# Reading a nanobody interface with acyl carrier protein

The target is a Streptomyces acyl carrier protein, or possibly one domain of it.

Target sequence: MTKGQPGGSSGRAAGEEQGTMAGAVYEKLVKILDETFGVEVEMIRAEATLSALELDSLAVAELAAMVQDEFGIKMSSADVGKGSTLAEVAAVIDAKMMSVAVAGS

The binder is a nanobody of 123 residues.

Starting sequence: QVQLVESGGGLVQAGGSLRLSCAASESISSIYSMGWFRQAPGPEREFVATIITRTGLTYYRNSVKGRFTISRDNAKNTVYLQMNNMKPEDTAVYYCAARKRRPGKPKLLKKYWGQGTQVTVSS

Modelled complex:
Amino acid sequence: MTKGQPGGSSGRAAGEEQGTMAGAVYEKLVKILDETFGVEVEMIRAEATLSALELDSLAVAELAAMVQDEFGIKMSSADVGKGSTLAEVAAVIDAKMMSVAVAGS
Amino acid sequence: QVQLVESGGGLVQAGGSLRLSCAASESISSIYSMGWFRQAPGPEREFVATIITRTGLTYYRNSVKGRFTISRDNAKNTVYLQMNNMKPEDTAVYYCAARKRRPGKPKLLKKYWGQGTQVTVSS
Repeated sequence: MTKGQPGGSSGRAAGEEQGTMAGAVYEKLVKILDETFGVEVEMIRAEATLSALELDSLAVAELAAMVQDEFGIKMSSADVGKGSTLAEVAAVIDAKMMSVAVAGS
Repeated sequence: QVQLVESGGGLVQAGGSLRLSCAASESISSIYSMGWFRQAPGPEREFVATIITRTGLTYYRNSVKGRFTISRDNAKNTVYLQMNNMKPEDTAVYYCAARKRRPGKPKLLKKYWGQGTQVTVSS
């Protein structure tokens, strides 16, 4: 995930922080899949569905609870399913994080 | 083959406490995670709590956060679920589960389930 934006010629990382947040969401999701569910990292791709990674409905519910805690959002199995791709899961997380930020302002 | 045996279920009044135990029949050094799931009358099983063996991190369904605590004793190959301030909606059969990596097959995790233990919360 190379979401870096501006040339940070002053050493400031503002654009990197935005790209890093998007990349950090996906990377943290990958870490959970590896560490909790034992999914091989080389099998983890943005277009892979949770079912293709051999996660059943119980594992999806478990994943949702972990995501909720790790990202500080409300998440349940109603928000993601076995047919969700990792890209879709990351997008749901991003949307919920943005919604929480707006509500708190 | 891992056998998981739950114990500690029973009848408790609302507001009460129970502690469930899950003994594993072999070394837990190859276990990826252990957790508790429950099935109320009616629909499918639901996630309750999990503990990650490598990091020691714990995760809970929202409705039990602050009331339930998952823990383990590595020397006894046992996982516990301490359930406090219990509510009638906690009534269910509670199942212990483990995810174990298979030697020589790093992508193949096998899930093992216990037989379940009944927990009933009355008012």

The site spans target residues 32–40 and 58–70, mostly helix, with a loop at 38–40. Acidic side chains surround the nonpolar F37, L58 and M66. Numbering is sequential along each chain, with no antibody scheme. All structures and outcomes here are a model's predictions, plausible but untested. Each variant edits the baseline, the best binder so far.

## 1. Y32->D

Binder Y32, in CDR1, rests against target G38. What does an aspartate do here?

Predicted binding is stronger, and this becomes the baseline. D32 makes no lasting contact, while binder F47 gains one with target A61. The tyrosine seems dispensable, though the contacts do not clearly explain the gain.

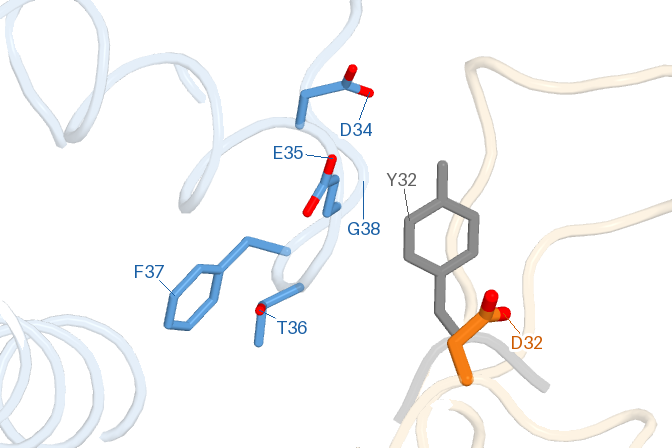
Y32->D near target T36, F37 and G38, with the old side chain gray, the new one orange and target residues blue. In every panel, a dashed line is a polar contact in that particular model; only those that persist from model to model count as bonds in the text.

## 2. R99->Q

In CDR3, binder R99 lies against target F37 and forms a salt bridge with target E62. How does glutamine compare?

The variant is predicted to bind far more weakly, with no reliable placement on the target. Glutamine is shorter and neutral, so the lost charge pairing is a likely cause.

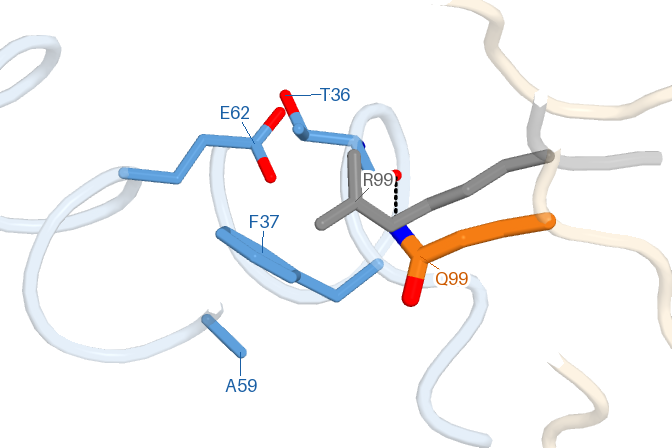
R99->Q beside target F37 and E62.

## 3. Y59->R and R99->V

Binder Y59, in CDR2, touches target M66 and D69 and hydrogen-bonds to E70; R99 meets target F37 and E62. What follows from arginine at 59 and valine at 99?

Predicted binding is much weaker, and no convincing complex forms. Losing either the aromatic ring or the salt bridge could be responsible.

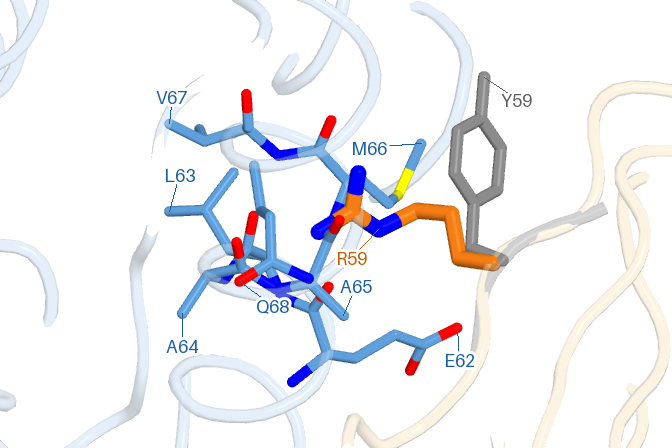
Y59->R overlaid on the earlier pose, near target E62, A65 and M66.

## 4. Y59->K

What if lysine alone replaces binder Y59, next to target M66, D69 and E70?

This variant is predicted to bind far more weakly and finds no settled position. Despite the nearby acids, positive charge apparently cannot substitute for a broad ring against methionine.

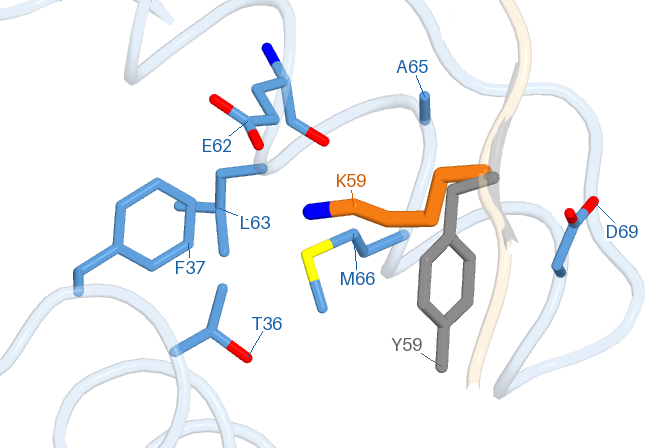
Y59->K overlaid on the earlier pose, near target M66 and D69.

## 5. D32->I and I52->V

Binder D32 has no regular partner, and I52, in CDR2, grazes target T36 and M66. How do isoleucine and valine fare in their places?

The pair is predicted to bind more tightly and becomes the baseline. The binder shifts: its I32 meets target G38, V52 contacts target E35 and T36, and S33 hydrogen-bonds to the target's T36 backbone. Binder T50 loses its hydrogen bond to target E62. A closer fit around target T36 may explain the gain, but neither edit can be credited alone.

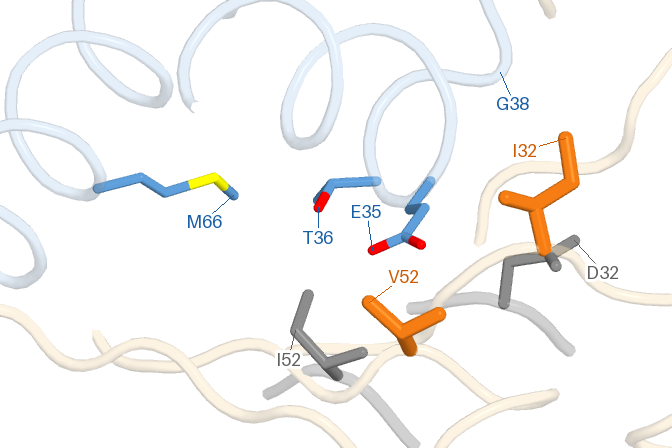
D32->I and I52->V near target E35, T36 and G38.

## 6. R99->L and K107->E

Binder R99 engages target F37 and E62, while K107, also in CDR3, touches target E54. What do leucine and glutamate bring?

Predicted binding is far weaker, with no dependable pose. Leucine cannot form the salt bridge, and glutamate adds negative charge near an acidic surface; both may contribute.

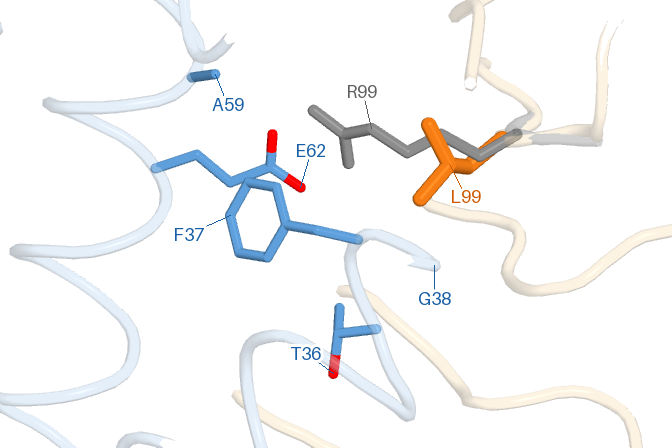
R99->L overlaid on the earlier pose, beside target F37 and E62.

## 7. K107->H

What happens when histidine takes over from binder K107, which touches target E54?

Predicted binding is about the same, so the baseline stays. H107 lies against target E40 and makes a backbone hydrogen bond to it. One peripheral contact seems to replace another.

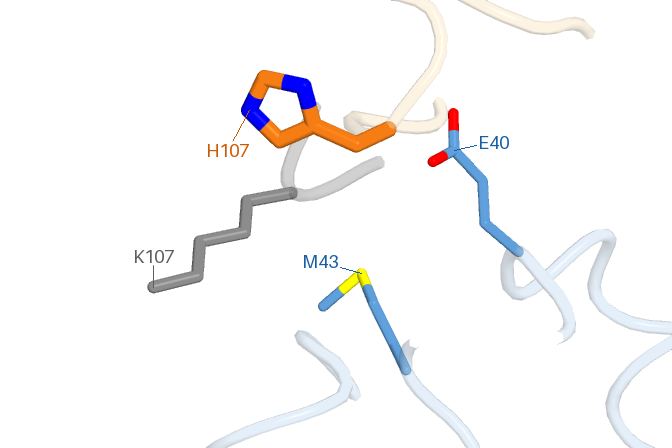
K107->H near target E40 and M43, with the old binder overlaid on the new pose.

## 8. Y59->V and R99->K

Binder Y59 now lies against target I32 and M66, and R99 against target F37 and E62. How do valine and lysine compare?

The variant is predicted to bind much more weakly, and its placement is uncertain. Lysine keeps the charge but lacks arginine's flat tip, while valine covers less surface than tyrosine. Either could matter.

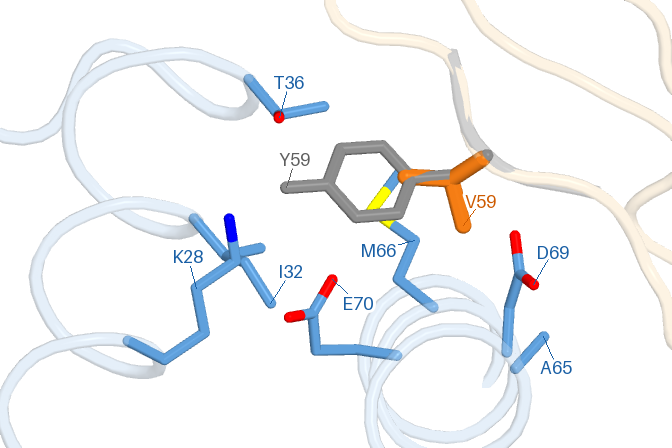
Y59->V overlaid on the earlier pose, near target I32 and M66.

## 9. I32->M and S33->A

In CDR1, binder I32 touches target G38, and S33 hydrogen-bonds to the target's T36 backbone. What comes of methionine and alanine here?

Predicted binding is far weaker, without a credible pose. Alanine removes the hydroxyl that probably secures this contact, although methionine may share the blame.

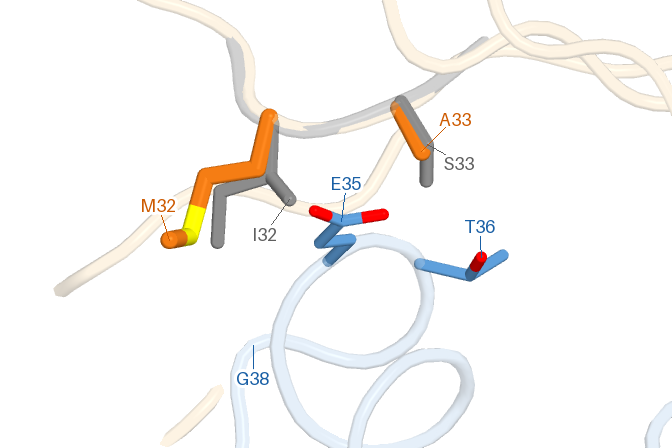
I32->M and S33->A overlaid on the earlier pose, near target T36 and G38.

## 10. S33->D and P106->T

Binder S33 bonds to target T36, and P106, in CDR3, rests on target E40. What do aspartate and threonine change?

This pair is predicted to bind far more weakly. The binder moves, D33 sits close to target E62, and T106 only brushes target E40. Repulsion between D33 and E62 is a plausible cause, though the edit is not tested alone.

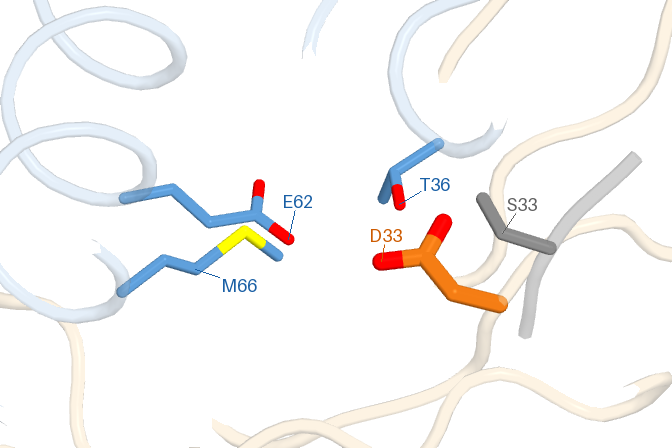
S33->D near target T36, E62 and M66.

## 11. R101->Y

Binder R101, in CDR3, hydrogen-bonds to the target's G38 backbone and forms a salt bridge with target E40. How does tyrosine perform?

Predicted binding is weaker. Y101 finds no stable partner, and binder S33 loses hold of target T36. Arginine probably suits this loop because it offers both positive charge and hydrogen-bond donors.

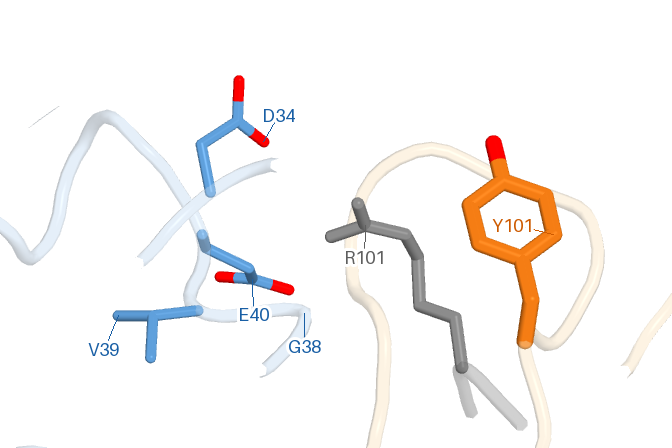
R101->Y near target D34, G38 and E40.

## 12. R54->N and P106->S

Binder R54, in CDR2, lightly touches target E35, while P106 rests on target E40. What is the effect of asparagine and serine?

The variant is predicted to bind more weakly. N54 has no consistent contact, and S106 only skims target E40. Reduced positive charge or a looser CDR3 without proline might account for it.

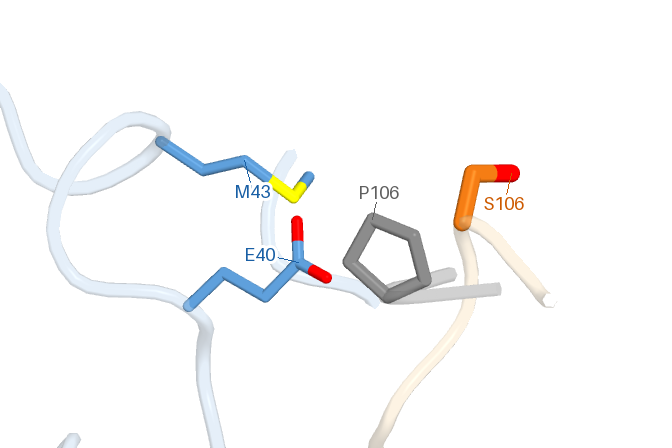
P106->S near target E40 and M43.

## 13. L108->R and L109->K

In CDR3, binder L108 grazes target E54, and L109 lies against target F37 and G38. What happens when both become basic?

Predicted binding is stronger, making this the baseline. Neither new side chain holds a steady contact, so direct interactions do not explain the result. General attraction to the acidic target is one possibility.

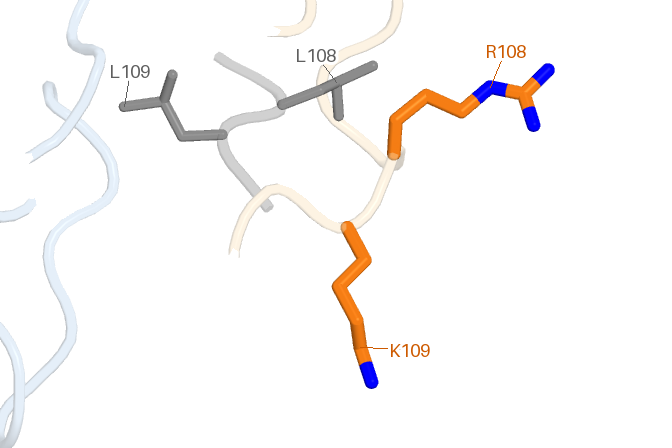
L108->R and L109->K, with the old binder overlaid on the new pose and no target residue close enough to draw.

## 14. T58->I and Y59->R

In CDR2, binder T58 brushes target D69, and Y59 covers target I32, T36 and M66. How do isoleucine and arginine fare?

The pair is predicted to bind far more weakly, with no trustworthy pose. Loss of the ring is the likelier cause, given the result for Y59->K alone.

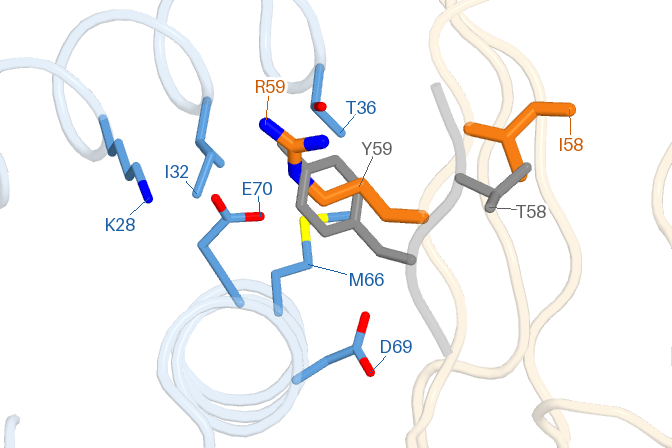
T58->I and Y59->R near target I32, M66 and D69.

## 15. R99->K and R101->E

Binder R99 meets target F37 and E62. R101 now pairs with target D34 and hydrogen-bonds to the backbone of D34, G38 and V39. What do lysine at 99 and glutamate at 101 do?

Predicted binding is much weaker. In a shifted pose, K99 keeps the salt bridge but loses target F37, and E101 has no steady partner. Glutamate presumably suits neither the acid nor the backbone oxygens, though both edits may cost something.

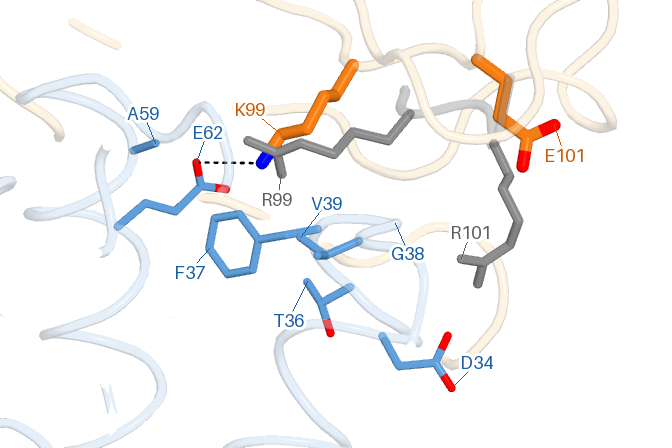
R99->K and R101->E near target D34, F37, G38 and E62.

## 16. V52->N and R99->I

Binder V52 touches target E35, and R99 engages target F37 and E62. What results from asparagine and isoleucine?

The variant is predicted to bind far more weakly and has no well-defined pose. Losing R99 again seems sufficient, leaving asparagine's effect unknown.

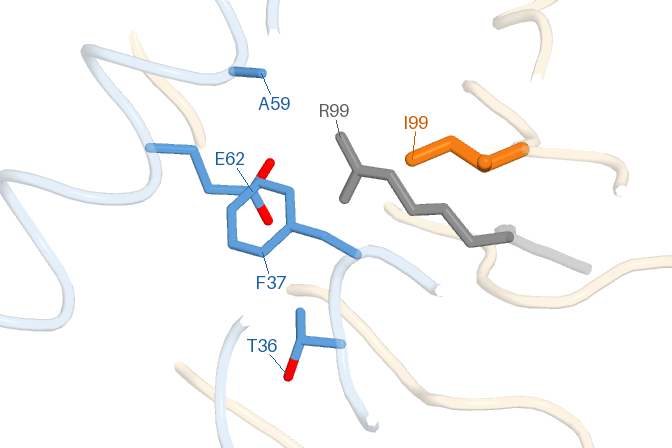
R99->I beside target F37 and E62.

## 17. P106->I

Binder P106 no longer has a steady target contact. What does isoleucine do there?

Predicted binding is essentially unchanged, and the baseline stays. I106 also lacks a partner, suggesting that this position contributes little in the current pose.

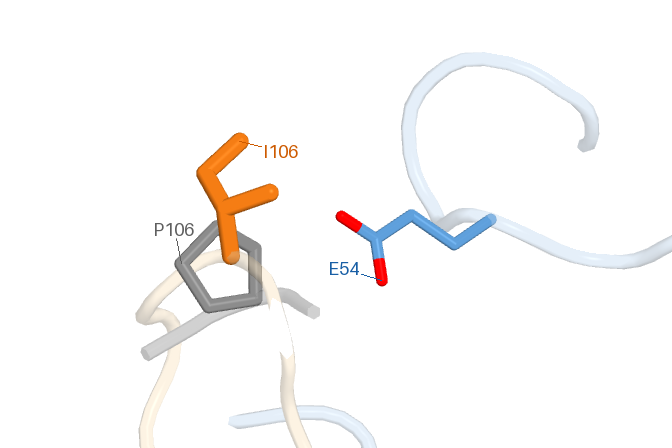
P106->I near target E54.

## What this target wants

The best design is variant 13, carrying Y32->I, I52->V, L108->R and L109->K. It is predicted to bind much more tightly than the starting nanobody, with a confidently modelled interface.

Final sequence: QVQLVESGGGLVQAGGSLRLSCAASESISSIISMGWFRQAPGPEREFVATIVTRTGLTYYRNSVKGRFTISRDNAKNTVYLQMNNMKPEDTAVYYCAARKRRPGKPKRKKKYWGQGTQVTVSS

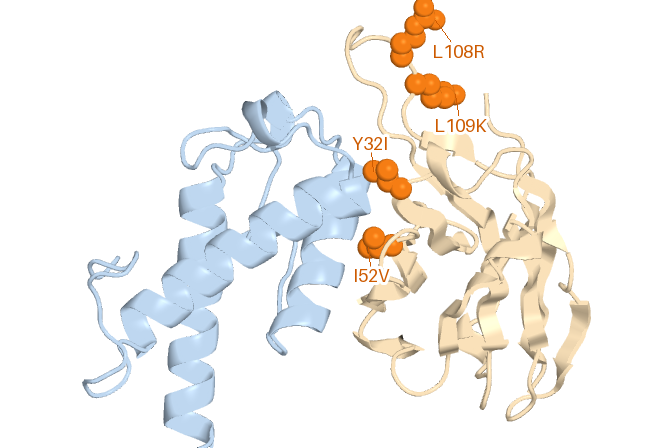
The final complex, with the target pale blue, the binder pale orange and side chains that differ from the start as orange spheres.

The predictions favor arginine at binder 99, spanning target F37 and E62, and at 101, reaching target D34 and the adjoining loop backbone. They favor tyrosine at binder 59, over target I32, T36 and M66. Near target E35 and T36, they favor serine at 33, with its backbone hydrogen bond, and the combination of binder I32 and V52.

Binder framework residues F37, F47 and W113 cover the surface around target L58, A65 and M66, while binder R54, K65 and K111 pair with target E35, D69 and E62 respectively. These contacts are not tested by single edits. Binder 106 and 107 appear more tolerant, and basic residues are favored jointly at 108 and 109.

The predictions argue against replacing R99, R101 or Y59, and against placing acids at binder 33 or 101. Positive charge appears useful on this target, provided it does not displace the aromatic packing.